Interviewer: What stands out on this target, a polymerase nucleotidyl transferase domain-containing protein from Rhodospirillales?

Designer: A loop tryptophan that meets the starting nanobody's framework and CDR3, near a stretch of acidic surface. All structures and binding outcomes here are computed, and none comes from an assay.

Interviewer: The target sequence is: MNHGLTPSHITIIADVLAPFALQIERVGLFGSRATGTQKPGSDIDLVLYGPLTEAMVDRLWTRFTESLLPVSVDVVAYALIQWPALQRHIDSTMLPLLSQQDLIRLGQKAA

The starting binder, numbered sequentially rather than by an antibody scheme, is: QVQLVESGGGLVQAGGSLRLSCAASGLNFSRYAMGWFRQAPGKEREFVAAINHRGTTEYADSVKGRFTISRDNSKNTQYLQMNSLKPEDTAVYYCAASRRRRINDLNSYAYWGQGTQVTVSS

Predicted complex (target, then binder):
């Protein structure tokens, strides 16, 4: 499955997430990039696993908005989802992107 | 904790009106698209109306011209004005919130209210 993200895009994502690396157990893609149906301008739909709060998600939204990514990033914290069918949709389509170890390693590299 | 709380449901005769409200807490309301979905007994939950963070609206074809969605960011509240109600509008109405762009898609919404019953008698 080709999600259309370059190594540079993945590095930027990891940099944005790095301040919360200890709260992020793993990062997945869902939506069009997870199913290979994306267009060049499609959003990046990220699901974050771990004990994240809404305040952290709101902060990440700001950090992604200020980043150099050329497309919008939608962030969903799996633990905060209140709709079981969305959870099942993510579970059935999610494409793993980054582990916690990846975030720690890439965050150190970018520093 | 994110909470969405609907109010304003009830029993109304066909041709009547109701106004639903949804108060949100625990989120930065102005950054969210807000939606209304409904579910009648034995049916799938379906899109009714949504309003994005910029105020752009979308409606299901079955409610266009009769329902109006709005938001008041100073009160962290969205509203659904339902006019010319029909028995087929009978359902539980759910408030939902999302940051994603496809606001007519049920799977865009991570946060949901408990629902409010609307019953339209003939």
């Amino acid at each position: 499955m080709n999600h259309g993200l370059t190594p540079s895009h993945i590095t930027i994502i990891a940099d944005v997430l790095a301040p919360f690396a200890l709260q992020i157990e793993r990062v997945g893609l869902f939506g069009s990039r997870a199913t290979g149906t994306q267009k060049p301008g499609s959003d990046i739909d990220l699901v974050l696993y771990g004990p994240l709060t809404e305040a952290m998600v709101d902060r990440l939204w700001t950090r992604f908005t200020e980043s150099l990514l050329p497309v919008s990033v939608d962030v969903v914290a799996y633990a905060l989802i209140q709709w079981p069918a969305l959870q099942r949709h993510i579970d059935s389509t999610m494409l793993p992107l980054l582990s916690q170890q990846d975030l720690i390693r890439l965050g150190q590299k970018a520093a | 904790q994110v909470q969405l709380v609907e109010s304003g449901g009830g029993l109304v005769q066909a041709g009547g009106s109701l106004r639903l409200s949804c108060a949100a807490s625990g989120l930065n309301f102005s950054r969210y698209a807000m939606g209304w979905f409904r579910q009648a007994p034995g049916k799938e939950r379906e899109f009714v109306a949504a309003i994005n963070h910029r105020g752009t609206t979308e409606y299901a074809d079955s409610v266009k011209g009769r329902f109006t969605i709005s938001r008041d960011n100073s009160k962290n509240t969205q509203y659904l004005q339902m006019n010319s109600l029909k028995p087929e509008d009978t359902a539980v109405y759910y408030c939902a919130a999302s940051r994603r762009r496809r606001i007519n898609d049920l799977n865009s919404y991570a946060y949901w209210g408990q629902g409010t019953q609307v019953t339209v008698s003939s």

True or false: mutating the binder's R to A at position 99, in CDR3, changes binding very little.

Designer: False; predicted binding deteriorates sharply. R99 forms salt bridges with the target's E54 and D58 and lies against W61. Alanine has neither the charge nor the reach, and the complex cannot be modelled reliably.

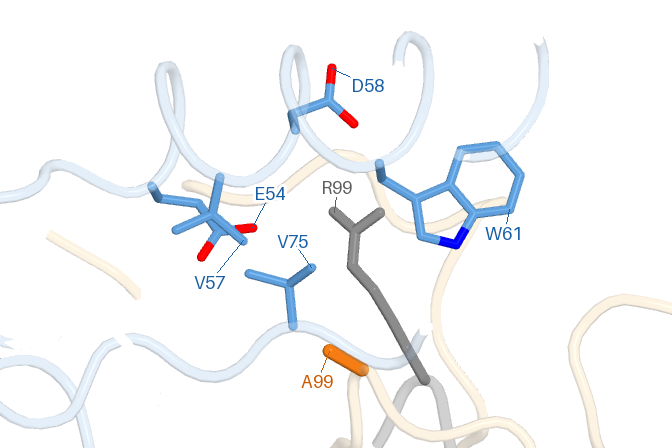
R to A at position 99 near target E54, D58 and W61, with old side chains gray, new ones orange and target residues blue. Each close-up shows one of several predicted models, with close polar atoms joined by dashes; only those that persist from model to model count as bonds in the text.

Interviewer: Does Y to F at position 32, in CDR1, retain, exceed or fall short of the starting binding?

Designer: It exceeds it in the prediction and becomes the working design. Y32 hydrogen-bonds to the target's E54, while phenylalanine only grazes it. The contacts don't explain the gain.

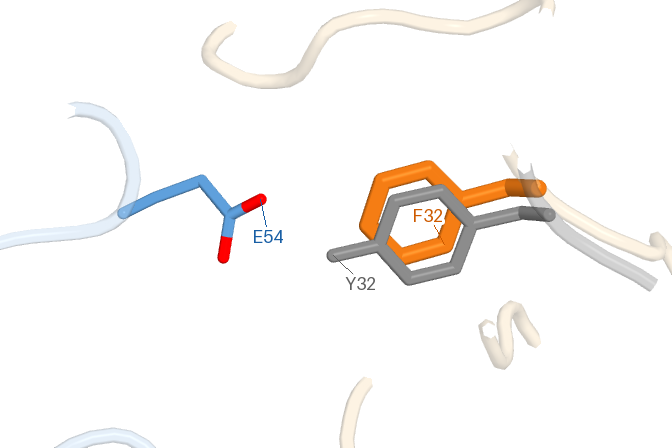
Y to F at position 32 beside target E54.

Interviewer: What happens to affinity with L to I at position 27, L to T at 106 and Y to D at 109?

Designer: Predicted affinity falls steeply, with no dependable pose. L27 had rested on the target's E54 and L106 on W83, while Y109 brushed W83 and L86. Polar replacements may suit that greasy patch poorly, but no single mutation can be blamed.

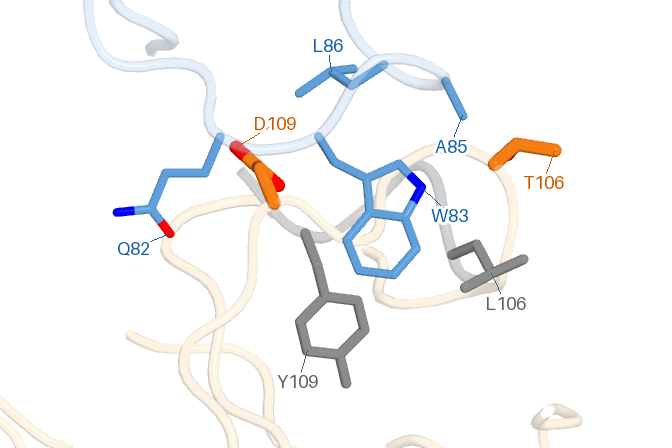
L to T at position 106 and Y to D at 109 near target W83 and L86.

Interviewer: True or false: R to S at position 100, L to V at 106 and A to G at 110 change binding little.

Designer: False; modelled binding deteriorates. R100's salt bridges to the target's D45 and D74 and its packing on F30 give way to a hydrogen bond with D74, although the binder's R102 picks up those acids. V106 still meets W83, but G110 loses contact with I81. Their effects can't be separated.

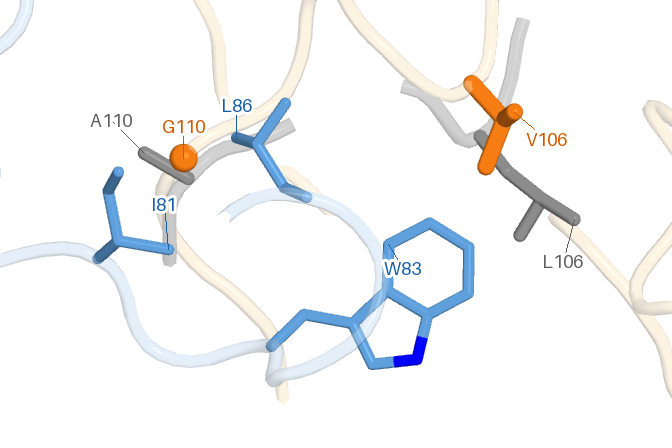
L to V at position 106 and A to G at 110 near target I81 and W83.

Interviewer: Does R to N at position 31 retain, exceed or fall short of the working design's binding?

Designer: It is predicted to fall short. Asparagine hydrogen-bonds to the target's D58 and touches W61, but gives up arginine's salt bridge to D58 and hydrogen bond to T62.

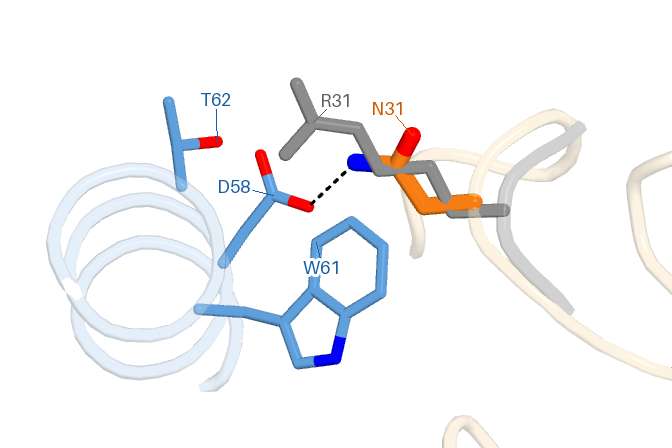
R to N at position 31 near target D58, W61 and T62.

Interviewer: What about affinity with G to W at position 26, R to V at 31 and Y to M at 111?

Designer: Computed affinity falls heavily, and the placement becomes uncertain. G26 had skimmed the target's E54, R31 had paired with D58, and Y111 had lain across E54, L80 and Q82. Added bulk, lost polarity or the missing ring could each contribute.

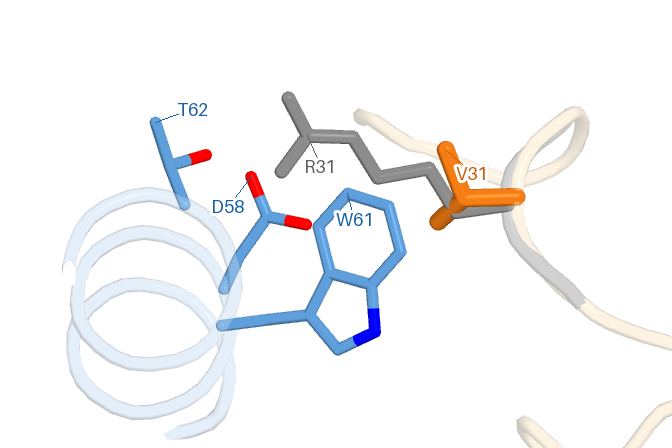
R to V at position 31, overlaid on the earlier design's pose, near target D58, W61 and T62.

Interviewer: True or false: A to V at position 110 makes little difference.

Designer: False; predicted binding improves, and the working design adopts it. Valine keeps the backbone hydrogen bond to the target's Q82 and the contact with I81, and also reaches V76. It probably fills this hydrophobic spot better.

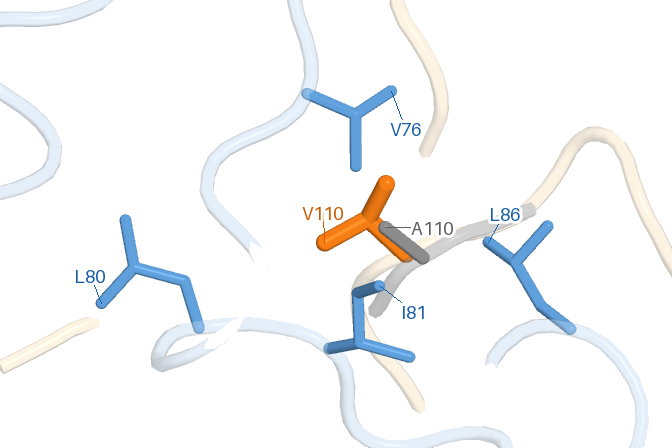
A to V at position 110 near target V76 and I81.

Interviewer: Does R to Q at position 99 retain, exceed or fall short of that binding?

Designer: It falls far short in the model, with no trustworthy pose. Glutamine is polar but cannot replace the salt bridges to the target's E54 and D58. Arginine's charge and length, which also covers V57 and W61, both seem useful.

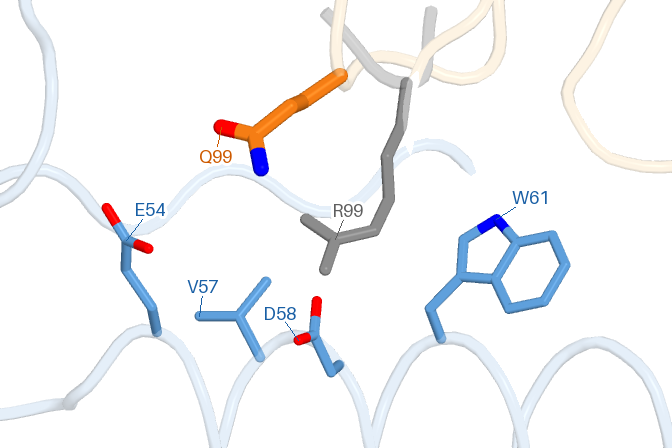
R to Q at position 99 near target E54, V57, D58 and W61.

Interviewer: What happens to affinity with R to H at position 31?

Designer: Predicted affinity holds steady, so the working design keeps arginine. Histidine trades the salt bridge for a hydrogen bond to the target's D58 and packing on W61. Asparagine made similar contacts and fared worse, so contacts alone don't explain this.

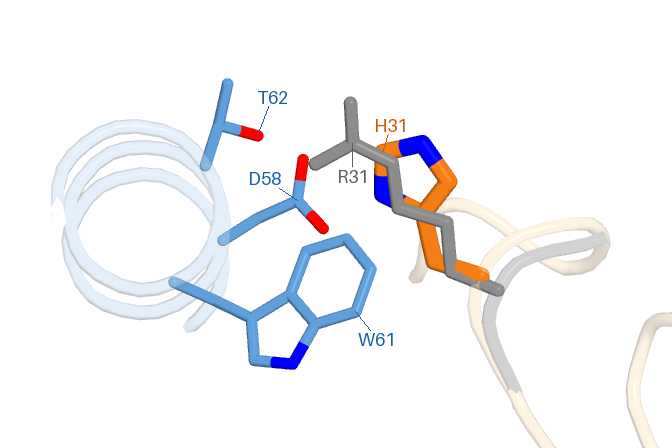
R to H at position 31 near target D58, W61 and T62.

Interviewer: True or false: N to R at position 28, L to F at 106 and N to R at 107 change binding little.

Designer: False; binding is expected to deteriorate. R28 gains a salt bridge to the target's D58, and F106 stays against W83. Position 107 swaps its hydrogen bond to W83 for contact with H89. An added salt bridge doesn't guarantee a better design.

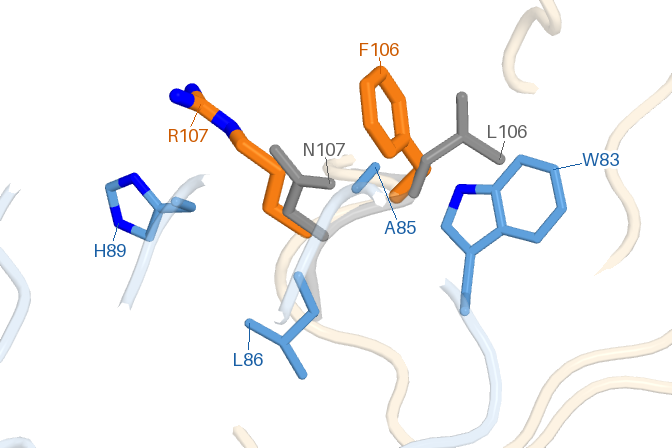
L to F at position 106 and N to R at 107 near target W83 and H89.

Interviewer: Do R to H at position 31, L to P at 106 and N to L at 107 retain, exceed or fall short of the working design's binding?

Designer: They exceed it in the prediction, and all are carried forward. H31 hydrogen-bonds to the target's D58, and P106 still rests on W83. L107 replaces a hydrogen bond with packing across W83, A85, L86 and H89. Histidine alone was neutral, so the CDR3 pair probably drives the gain, through hydrophobic coverage, a stiffer loop or both.

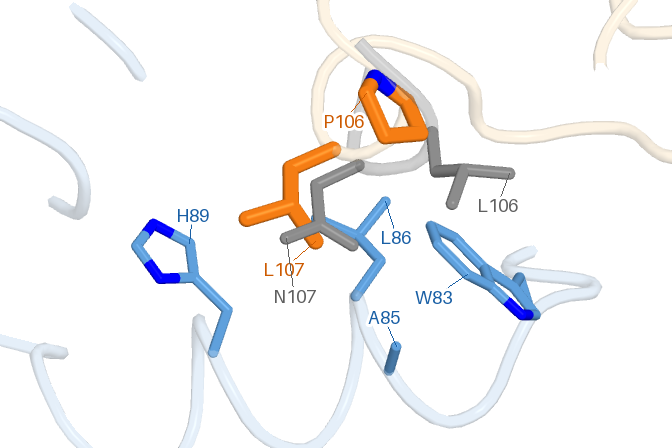
L to P at position 106 and N to L at 107 near target W83, A85, L86 and H89.

Interviewer: How does affinity respond to R to Q at position 100, R to I at 101 and Y to F at 109?

Designer: Modelled affinity drops sharply. Q100 touches the target's D74 but loses the salt bridges and F30. I101 loses the hydrogen bond to S72, and F109 brushes L86 as tyrosine did. Removing both positive charges near an acidic patch may be the cost.

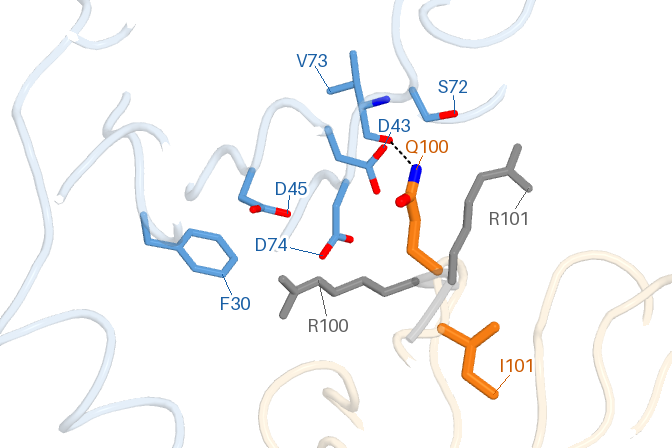
R to Q at position 100 and R to I at 101 near target F30, D45, S72 and D74.

Interviewer: True or false: H to Y at position 31 changes binding very little.

Designer: True, as predicted, and histidine stays. Tyrosine only skims the target's D58, while packing elsewhere shifts. That hydrogen bond appears dispensable.

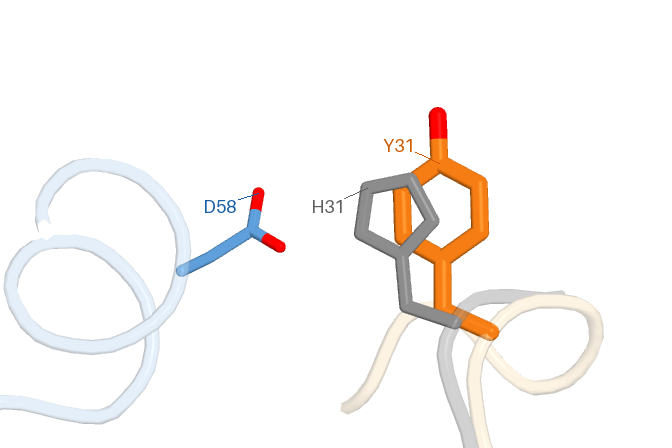
H to Y at position 31 beside target D58.

Interviewer: Does R to N at position 100 retain, exceed or fall short of the working design's binding?

Designer: It retains it in the model, and isn't adopted. Asparagine hydrogen-bonds to and lies against the target's D74, without the salt bridges or F30 contact. So losing this charge alone is unlikely to explain the earlier declines.

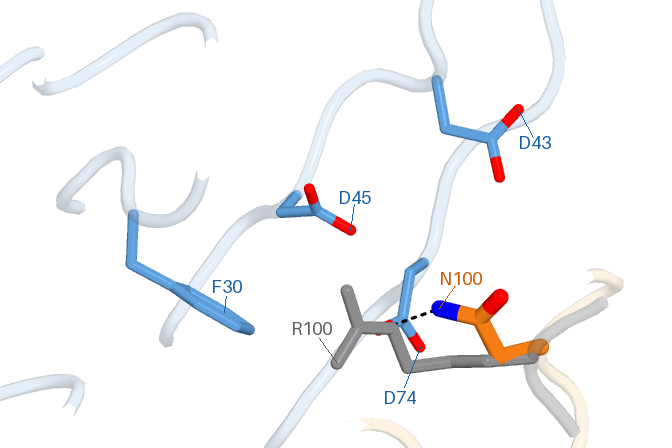
R to N at position 100 near target F30, D45 and D74.

Interviewer: What happens to affinity with G to W at position 26, N to T at 28 and L to I at 107?

Designer: Predicted affinity falls. Positions 26 and 28 remain at the fringe of the target's E54 and D58. I107 keeps A85, L86 and H89 but loses W83, as does the binder's P106. Uncovering that tryptophan may matter, though the mutations come together.

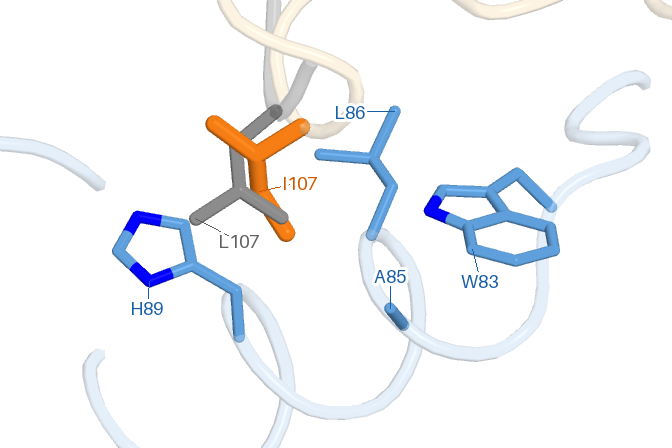
L to I at position 107 near target W83, A85, L86 and H89.

Interviewer: True or false: Y to F at position 111 changes binding very little.

Designer: True by the computation, and tyrosine stays. Phenylalanine loses the hydrogen bond to the target's E54 but still lies across E54, L80 and Q82. The ring seems to matter more than its hydroxyl.

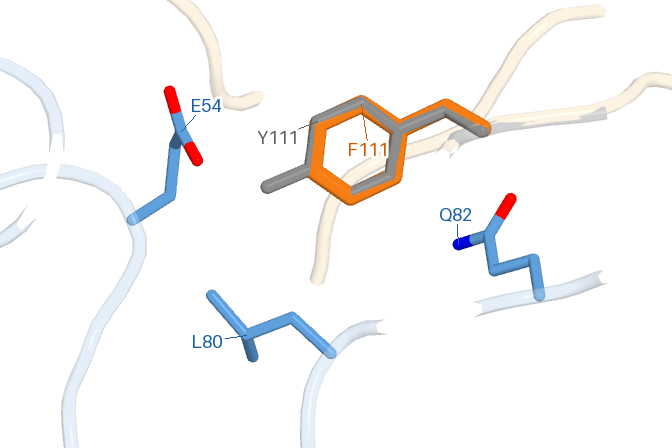
Y to F at position 111 near target E54, L80 and Q82.

Interviewer: Do G to A at position 26, N to T at 28 and R to G at 99 retain, exceed or fall short of current binding?

Designer: They are predicted to fall far short, leaving no credible pose. Positions 26 and 28 were peripheral, whereas R99 bridged the target's E54 and D58. Given the alanine and glutamine results, its removal is the likeliest cause.

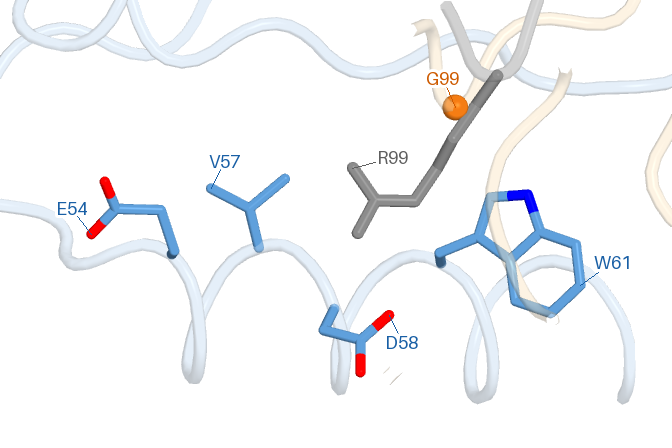
R to G at position 99 near target E54, V57, D58 and W61.

Interviewer: What happens to affinity with R to T at position 101, V to W at 110 and Y to V at 111?

Designer: Computed affinity falls steeply. T101 hydrogen-bonds to the target's D43 instead of S72, and W110 adds contact with L80. V111 loses E54 and L80 and scarcely reaches Q82. The lost ring is a plausible cause, but isn't isolated.

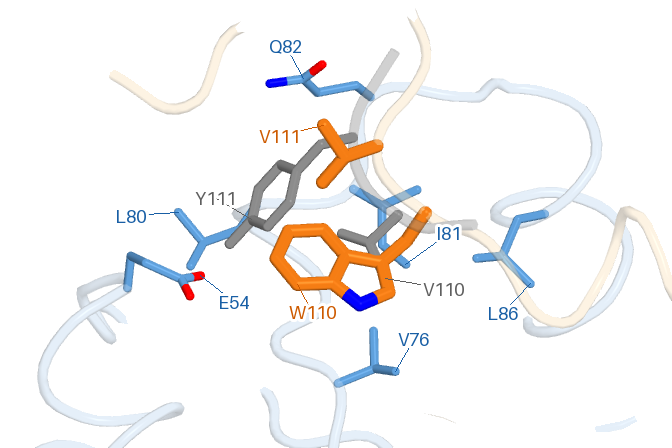
V to W at position 110 and Y to V at 111 near target E54, V76, L80, I81 and Q82.

Interviewer: Which design comes out best?

Designer: The one carrying H31, F32, P106, L107 and V110. It has a confidently modelled interface and is predicted to bind far better than the start.

Its sequence is: QVQLVESGGGLVQAGGSLRLSCAASGLNFSHFAMGWFRQAPGKEREFVAAINHRGTTEYADSVKGRFTISRDNSKNTQYLQMNSLKPEDTAVYYCAASRRRRINDPLSYVYWGQGTQVTVSS

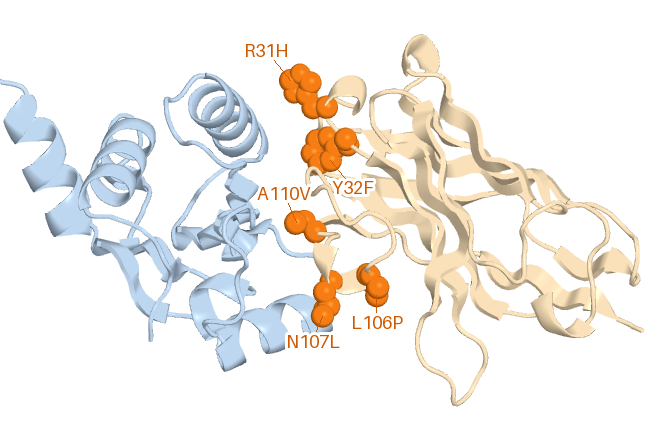
The final complex, with the target pale blue, the binder pale orange and side chains that differ from the start as orange spheres.

Interviewer: What does this target want from a binder?

Designer: The predictions favor arginine at binder position 99, spanning the target's E54 and D58. They favor hydrophobic packing around the target's W83, from P106 and L107 together alongside framework R45 and W112. Valine suits position 110, against V76 and I81, with its backbone bonded to Q82. Phenylalanine is preferred to tyrosine at 32, and either ring serves at 111.

Position 31 tolerates arginine, histidine or tyrosine, and 100 accepts arginine or asparagine. The predictions argue against replacing R99 or putting asparagine at 31. More tentatively, since these mutations came in groups, they discourage losing the ring at 111, removing R100 and R101 together, or placing charged side chains beside the target's W83 and L86.